Mutations in an antibody Fv designed against an S1 RNA-binding domain-containing protein

The target, an S1 RNA-binding domain-containing protein from Actinomycetes: MTETLLSSGDEIAVTITAVKPFGMFVETAAGVPGLVRGSGADIGDVVRVGVVEFDPAARRFSATLA

The starting Fv, numbered sequentially along its heavy (H:) and light (L:) chains: VH: QVQLVQSGAEVKKPGSSVKVSCKASGGSIKMSVISWVRQAPGQGLEWMGWIIPFLGKTNYAQKFQGRVIITADESSNTAYMELNSLKSEDTAVYYCAKIDVNIGFFTDSDDEDVEEIWGQGTMVTVSS VL: DIVLTQTPLSLPVSLGDQASISCRSSQSLLNSNGNTMLHWYLQKPGQSPKLLIYKVSNRLSGVPDRFSGSGSGTDFTLKISRVEAEDLGVYFCSQDGSGLTFTFGAGTKLELK

The two are predicted to dock like this:
Amino acid sequence: MTETLLSSGDEIAVTITAVKPFGMFVETAAGVPGLVRGSGADIGDVVRVGVVEFDPAARRFSATLA
Amino acid sequence: QVQLVQSGAEVKKPGSSVKVSCKASGGSIKMSVISWVRQAPGQGLEWMGWIIPFLGKTNYAQKFQGRVIITADESSNTAYMELNSLKSEDTAVYYCAKIDVNIGFFTDSDDEDVEEIWGQGTMVTVSS
Amino acid sequence: DIVLTQTPLSLPVSLGDQASISCRSSQSLLNSNGNTMLHWYLQKPGQSPKLLIYKVSNRLSGVPDRFSGSGSGTDFTLKISRVEAEDLGVYFCSQDGSGLTFTFGAGTKLELK
């Protein structure tokens, strides 16, 4: 049974796990990985993001800074 | 599993343009790095550029800046590479690849299975 | 751009030999996350390149343990402990240390004597 962990439009807290020139990698408290458009945070920071899309097959999401 | 299927071989005249397609199946390209790499006959590999469709972000090798345009159409799950002002030295096999060389694209862990998928290549011949 | 210099360009071997291929980078490949972004590919005749080893020493699933990668800083090595016929082809090192650009070495052709 596959369930959606996140939905488009959710506003959630995530931890920055990597910073790249093109964007930031993040992780939810449950360990769900994501990609955030934006910059200005450091590894280990907790930021709020708006979920753009969740891919249930890959168990990963895309988001923008809130 | 993601598979990448590229458009067929092309023969072009100098000064013209070519647009090669790279259609993915078995997975979305939206949150992927899609790279284009070429190989002239008997030569090594030359990276041309990449796109990350979700971010709307591209980057090109300096050699191709101004001549290459890499795009993606998320609705058809297809990436494109267009090379303009073709010269005879542009004769090559052009590959698209989902290159997962940034380990930890979604996590910073070595425990993830890493997959890298290449298209079959598209021969582009530029001759007068 | 970061230049990768492979040596040798041609490596004749007998089956069962150990093979060693060097890749030197013009600058450090350490990224901001603490990973060294040096990778190894094999291209067999008539095929697309295939990734063997990523981040210096991590073998992809299905790559035999006779392949090993090592190195640090700017100097890296791919070793094959006992060459088999399926190992023949051209080996490329590659890098994406900046997270923006990729480059490849010129290749090392592993071939029978």
């Amino acid at each position: 049974m596959t369930e959606t962990l996140l939905s488009s439009g959710d506003e959630i807290a995530v931890t920055i796990t990597a910073v790249k020139p093109f964007g930031m990698f993040v992780e939810t408290a449950a360990g769900v990985p994501g990609l955030v458009r934006g910059s200005g945070a450091d590894i280990g920071d907790v930021v709020r993001v708006g979920v753009v899309e969740f891919d249930p097959a890959a168990r990963r999401f895309s988001a923008t800074l809130a | 599993q993601v598979q990448l299927v590229q458009s067929g071989a092309e023969v072009k005249k100098p000064g013209s343009s070519v647009k090669v397609s790279c259609k993915a199946s078995g997975g979305s390209i939206k949150m992927s790095v899609i790279s284009w790499v070429r190989q002239a006959p008997g030569q090594g590999l030359e990276w041309m550029g990449w796109i990350i469709p979700f971010l709307g972000k591209t980057n090109y090798a300096q050699k191709f800046q101004g001549r290459v345009i890499i795009t993606a159409d998320e609705s058809s799950n297809t990436a494109y590479m267009e090379l303009n002002s073709l010269k005879s030295e542009d004769t090559a096999v052009y590959y698209c690849a989902k290159i997962d060389v940034n380990i930890g694209f979604f996590t910073d862990s070595d425990d993830e299975d890493v997959e890298e998928i290449w298209g079959q290549g598209t021969m582009v011949t530029v001759s007068s | 751009d970061i230049v990768l210099t492979q040596t040798p360009l041609s490596l004749p071997v007998s089956l069962g030999d150990q093979a060693s291929i060097s890749c030197r980078s013009s600058q450090s490949l350490l990224n901001s996350n603490g990973n060294t972004m040096l990778h190894w590919y094999l291209q067999k005749p008539g095929q697309s390149p295939k990734l063997l080893i990523y981040k210096v020493s991590n073998r992809l699933s299905g790559v035999p343990d006779r392949f090993s990668g090592s190195g640090s800083g700017t100097d890296f090595t791919l070793k094959i402990s006992r060459v088999e016929a399926e190992d023949l082809g051209v080996y490329f090192c590659s890098q994406d240390g900046s997270g923006l650009t990729f480059t490849f070495g010129a290749g090392t052709k592993l071939e029978l004597k």

All structures and binding effects described here are computed, not measured.

Once H:K30R in CDR-H1 and H:V101F and H:N102F in CDR-H3 are in the sequence, predicted affinity is essentially unchanged. H:Arg30 keeps the lysine's salt bridge to target Glu53. Where neither old CDR-H3 residue had a steady contact, H:Phe101 packs against target Phe22, Phe25 and Leu35, and H:Phe102 against Phe25, Pro33, Gly34, Leu35 and Arg60. H:Phe54 loses target Ala63. The added packing brings no net gain, and the starting design remains the running best.

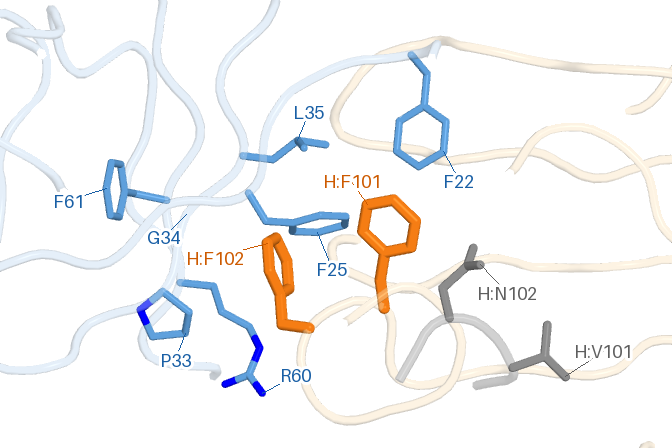
H:N102F and H:V101F near target Phe22, Phe25 and Leu35, with old side chains gray, new ones orange and target residues blue. Throughout, dashed lines are the polar contacts of just the one model drawn; the text counts only contacts that most of the models share.

In this model, L:S98D in CDR-L3 appears to leave the binder no better or worse at binding the target. Serine and aspartate alike only graze target Pro21, so the charge probably finds no partner. The mutation is not kept.

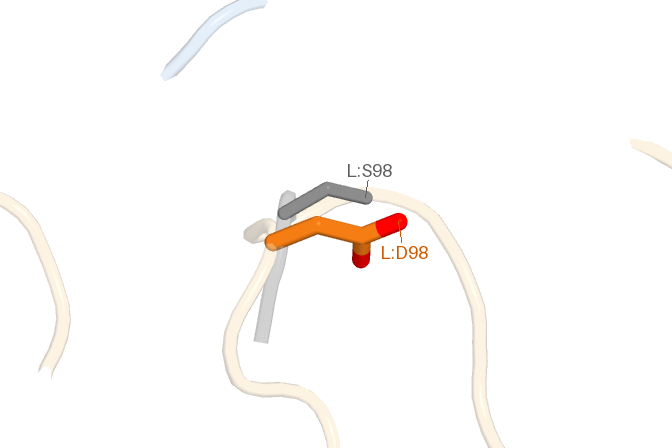
L:S98D, with no target residue close enough to draw.

Once H:F105R is introduced in CDR-H3, the binder is predicted to become weaker. H:Phe105 had no steady target contact, and the variant cannot be placed reliably, so contacts do not explain why it is rejected.

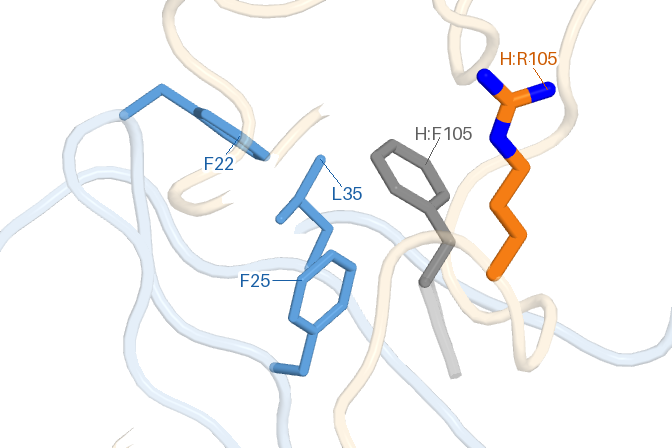
H:F105R with target Phe22, Phe25 and Leu35.

With H:F105L at the same position, modelled affinity stays about level. The leucine brushes target Phe22, against which H:Lys57 now also packs. Position 105 seems to tolerate a smaller nonpolar residue better than a charged one, but the running best stands.

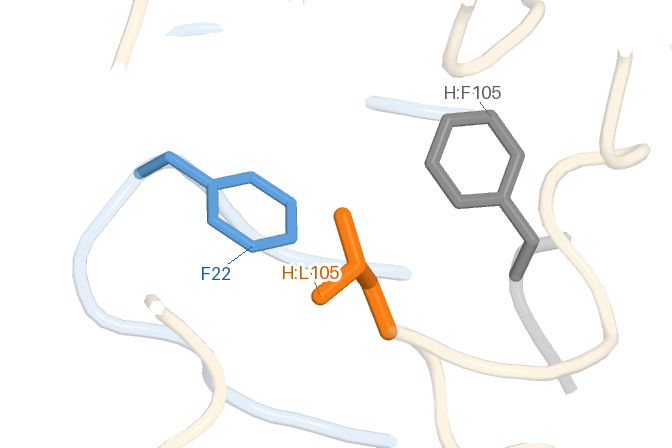
H:F105L beside target Phe22.

The combination of H:F106Y (CDR-H3), L:N33Y (CDR-L1) and L:L100T (CDR-L3) appears in the model to make binding worse. The original residues rested on target Pro33, Ala18 and Pro21, respectively. The variant has no dependable pose and is dropped, with no single mutation identifiable as the cause.

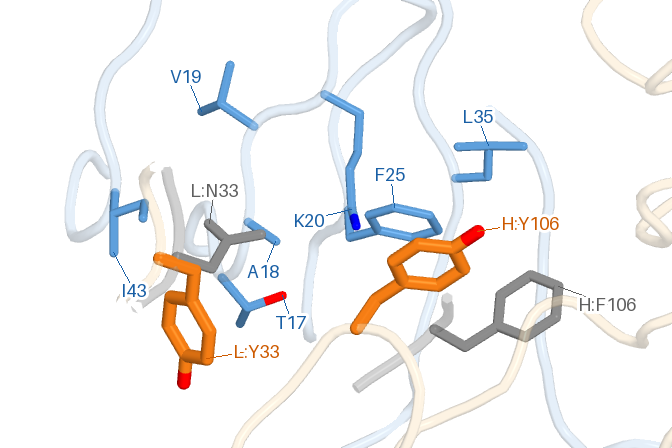
H:F106Y and L:N33Y with target Ala18, Lys20, Phe25 and their neighbors.

Once H:N102F is introduced alone, the Fv becomes a tighter binder in the prediction. Where asparagine made no lasting contact, the ring lies against target Phe25, Pro33, Gly34, Leu35 and Arg60, and H:Lys57 gains packing on Phe22. Covering this largely nonpolar strand surface plausibly explains the gain, which H:K30R, H:V101F or both seem to have offset earlier. This variant becomes the running best.

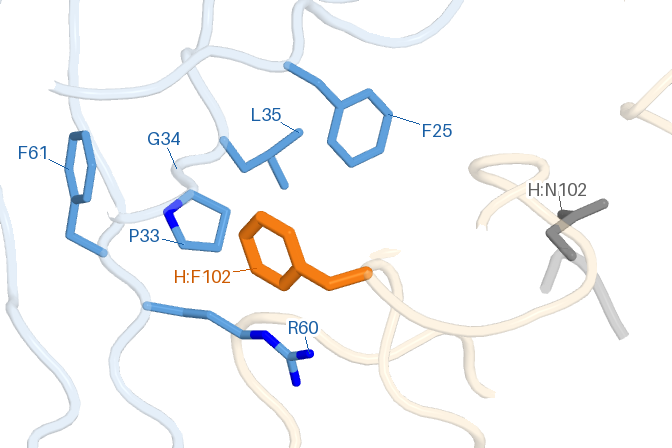
H:N102F against target Phe25, Pro33, Gly34, Leu35, Arg60 and Phe61.

Once L:N33D is added, computed affinity hardly moves. L:Asn33 has no steady contact in the running best, whereas the aspartate forms a salt bridge with target Lys20, and H:Lys57 gains a hydrogen bond to the Pro21 backbone. The ion pair may only repay the cost of shedding water, and the mutation is left out.

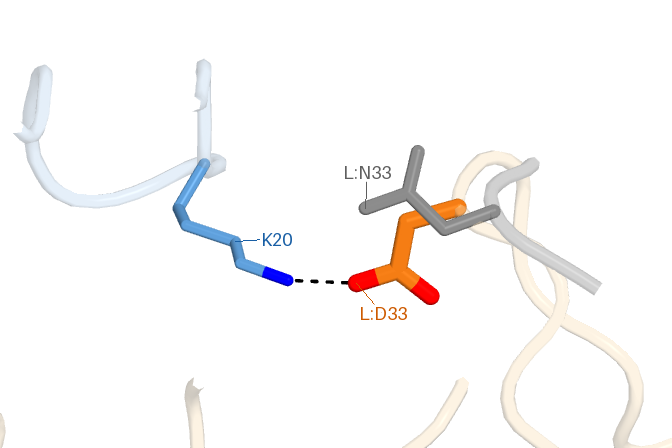
L:N33D beside target Lys20.

In this model, H:I52T (CDR-H2), H:D111N (CDR-H3) and L:L100H appear to leave the binder far worse at binding. H:Ile52 and L:Leu100 packed on target loop residues Phe22 and Pro21, while H:Asp111 had no steady contact. No reliable pose emerges, perhaps because polar replacements suit that nonpolar loop poorly, and the set is discarded.

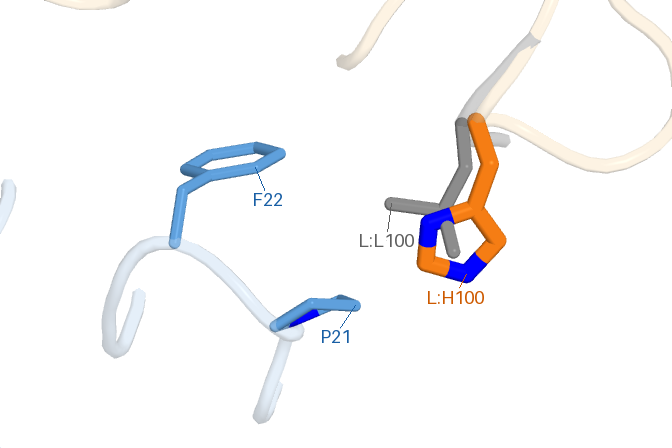
L:L100H near target Pro21 and Phe22.

With H:M31N in CDR-H1 and H:I52Y and H:F54Q in CDR-H2, the binder is expected to become much weaker. H:Met31 lay against target Phe61 and Ser62, H:Ile52 against Phe22, and H:Phe54 across Leu35, Arg37, Val52, Ser62 and Ala63. Trading two nonpolar side chains for amides while enlarging a third may disrupt this packing, though the new pose is too uncertain to tell. None is retained.

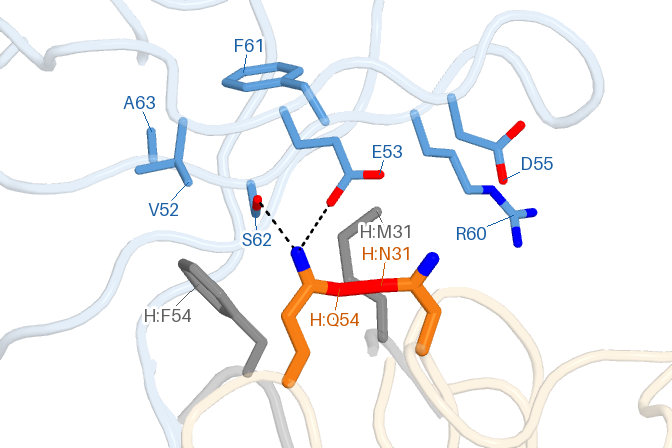
H:F54Q and H:M31N near target Val52, Glu53, Phe61 and Ser62.

Once H:I52H, H:F102P and H:F106W are in the sequence, predicted affinity is far lower. The mutations alter two residues packing on target Phe22 and remove the ring covering Phe25 and Leu35, while proline could also distort CDR-H3. The variant lacks a trustworthy pose and is set aside.

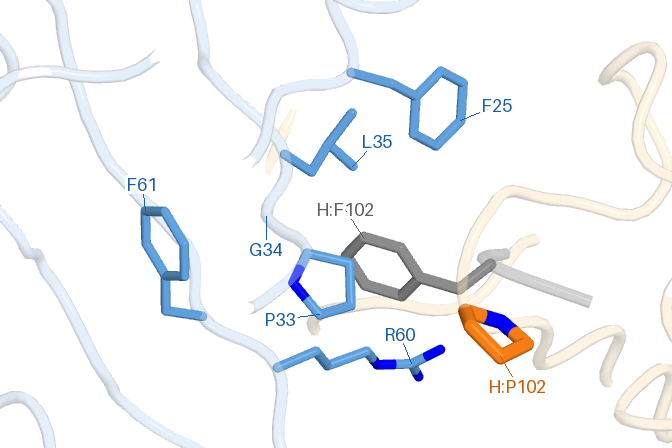
H:F102P with target Phe25, Pro33, Gly34, Leu35 and Arg60.

Together, H:L55V and H:K57I in CDR-H2 and H:V101W appear to worsen modelled binding. H:Leu55 packed on target Phe22, Leu35 and Arg37, but the shorter valine only skims Leu35. H:Ile57 adds Arg37 to its Phe22 contact, and H:Trp101 adds Leu35 to Phe25. However, H:Phe54 loses its packing and backbone hydrogen bond with Arg37, and H:Met31 loses Ser62. The losses seem to outweigh the gains, and the running best is unchanged.

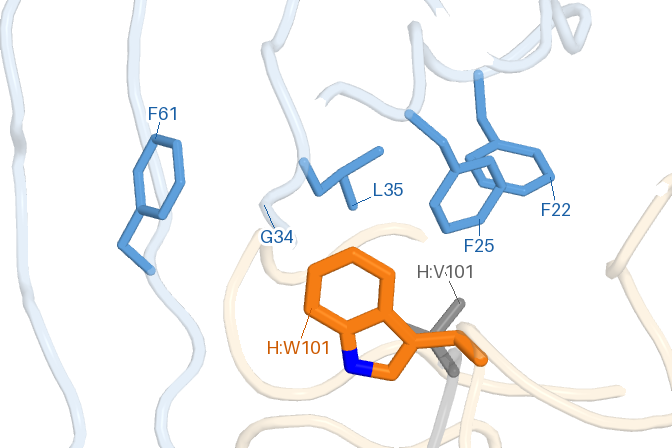
H:V101W near target Phe22, Phe25 and Leu35.

Once H:M31H, H:K57V and H:F102Q are introduced, the predicted result is a weaker binder. H:His31 gives up packing on target Phe61 and only grazes Asp55 and Ser62, H:Val57 scarcely reaches Phe22, and H:Gln102 keeps the ring's contacts except Leu35. H:Phe54 also loses Arg37 and Ala63. New contacts elsewhere, including a backbone hydrogen bond from H:Phe106 to target Lys20, apparently fail to compensate, so the variant is dropped.

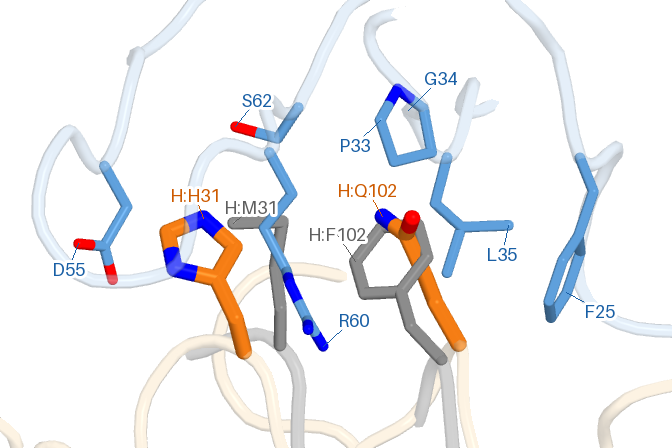
H:F102Q and H:M31H near target Phe25, Asp55, Arg60 and Ser62.

With H:V101K, H:F102M and L:L100H, computed affinity falls sharply. The old residues packed on target Phe25, the patch around it, and Pro21, respectively. A charge and the loss of an aromatic ring could both be costly on this nonpolar surface, but no credible pose is available to show it. These mutations are not carried forward.

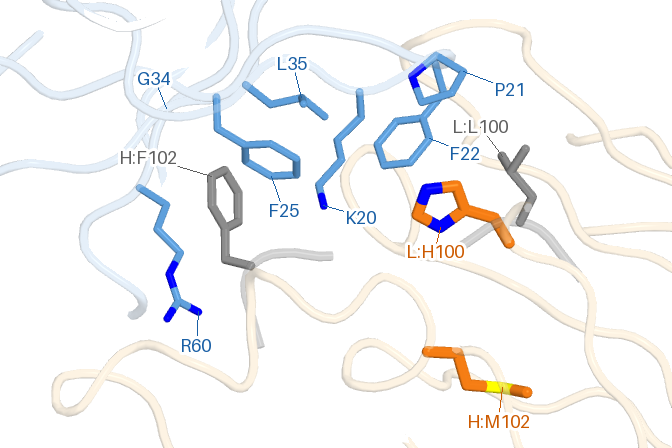
H:F102M and L:L100H with target Pro21, Phe22, Phe25 and Leu35.

In this model, H:F102Y appears to leave the binder worse at binding the target. Tyrosine keeps target Phe25, Gly34 and Arg60 and hydrogen-bonds to the backbone of Leu35 and Phe61, but loses packing on Pro33 and Leu35. Accommodating the hydroxyl seems to cost more than these bonds return, so phenylalanine stays.

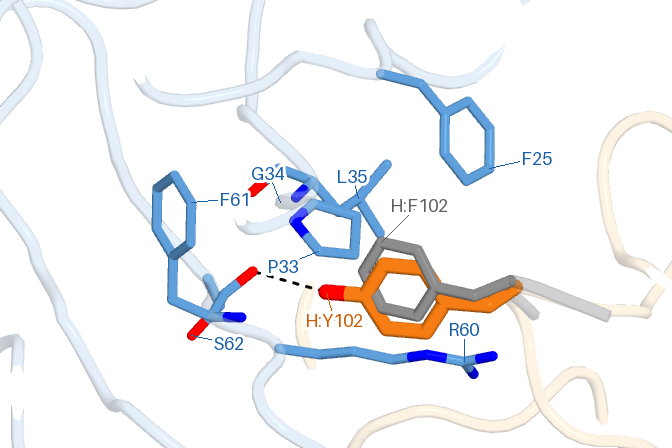
H:F102Y among target Phe25, Pro33, Leu35, Arg60 and Phe61.

Once H:K30S is introduced, the binder is predicted to become tighter. The lysine's salt bridge to target Glu53 gives way to a glancing contact, and H:Asp100 loses its salt bridge to target Arg60. The contacts do not explain the gain, although a long, flexible side chain can be costly to immobilize. This variant is the new running best.

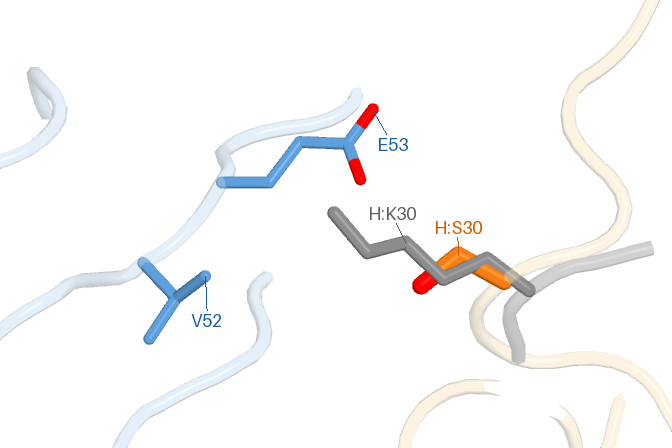
H:K30S beside target Val52 and Glu53.

Once H:V101L is in the sequence, expected affinity is lower. Leucine adds target Phe22 to valine's Phe25 contact, H:Met31 gains Leu35, and the salt bridge from H:Asp100 to Arg60 returns. These additions do not account for the decline, but the compact valine may fit the loop better, and it is retained.

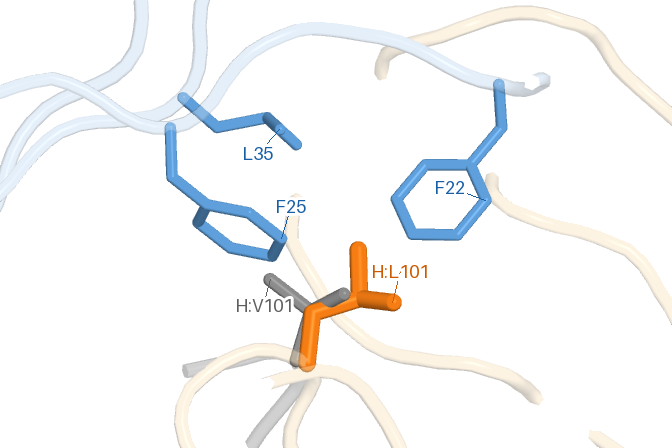
H:V101L near target Phe22, Phe25 and Leu35.

The model suggests that H:S30Y, H:M31F and H:I52T leave the binder far worse at binding. Large rings replace residues that lay by target Glu53, Phe61 and Ser62, and a smaller, polar residue replaces the isoleucine on Phe22. Crowding or lost packing could be responsible, but the pose is unresolved. The running best stands.

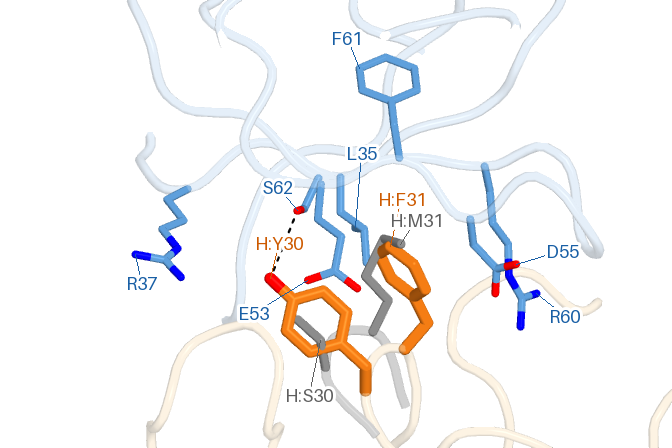
H:M31F and H:S30Y near target Glu53, Arg60, Phe61 and Ser62.

Once H:F54T is introduced with H:I103K and H:F105Y in CDR-H3, the Fv becomes a tighter binder in the model. H:Thr54 gives up the ring's broad packing but stays against target Ser62 and hydrogen-bonds to it and to Glu53. H:Ser30 now also bonds to Glu53, and H:Met31 packs against it. H:Leu55 takes over the backbone hydrogen bond to Arg37 while losing Phe22. H:Ile103 only brushed Arg60, and neither H:Lys103 nor H:Tyr105 has a steady contact. The polar network is a plausible source of the gain, although no mutation is isolated, and all three are kept.

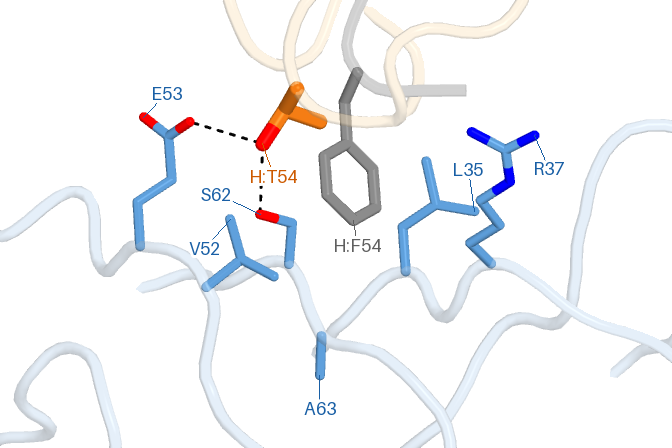
H:F54T with target Leu35, Arg37, Val52, Glu53, Ser62 and Ala63.

The best design overall thus carries H:K30S, H:F54T, H:N102F, H:I103K and H:F105Y. It has a confidently modelled interface and is predicted to bind far better than the starting Fv.

Its sequence is: VH: QVQLVQSGAEVKKPGSSVKVSCKASGGSISMSVISWVRQAPGQGLEWMGWIIPTLGKTNYAQKFQGRVIITADESSNTAYMELNSLKSEDTAVYYCAKIDVFKGYFTDSDDEDVEEIWGQGTMVTVSS VL: DIVLTQTPLSLPVSLGDQASISCRSSQSLLNSNGNTMLHWYLQKPGQSPKLLIYKVSNRLSGVPDRFSGSGSGTDFTLKISRVEAEDLGVYFCSQDGSGLTFTFGAGTKLELK

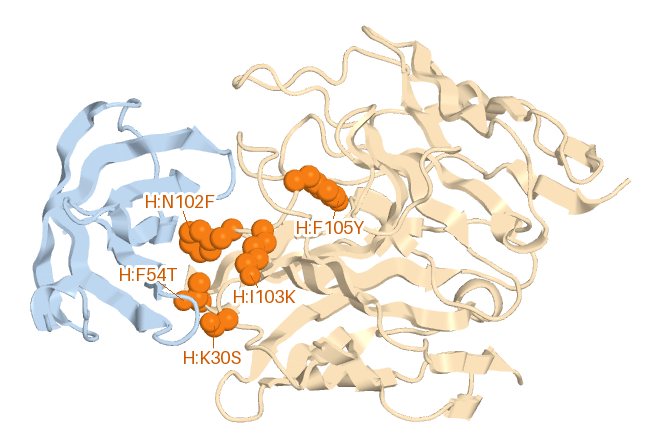
The final complex, with the target pale blue, the binder pale orange and the mutated side chains as orange spheres.

On this target, the predictions favor nonpolar packing bordered by small hydrogen-bonding residues. The patch around target Phe25 and Leu35 is best served by phenylalanine at H:102 and valine at H:101. The target's Pro21 and Phe22 loop is held by L:Leu100, H:Trp50, H:Ile52, H:Lys57 and H:Phe106, while H:Leu55 covers Leu35 and Arg37, and H:Met31 covers Arg60 and Phe61. Near target Glu53 and Ser62, serine at H:30 and threonine at H:54 are favored. Salt bridges from H:Asp100 to target Arg60 and H:Asp108 to target Lys20 complete the interface, though adding a salt bridge is no guarantee of a gain.

The predictions argue against tyrosine at H:102, extra bulk at H:101 and arginine at H:105. Every variant replacing H:Met31, H:Ile52 or L:Leu100 also fares worse, although these positions were only ever changed alongside others.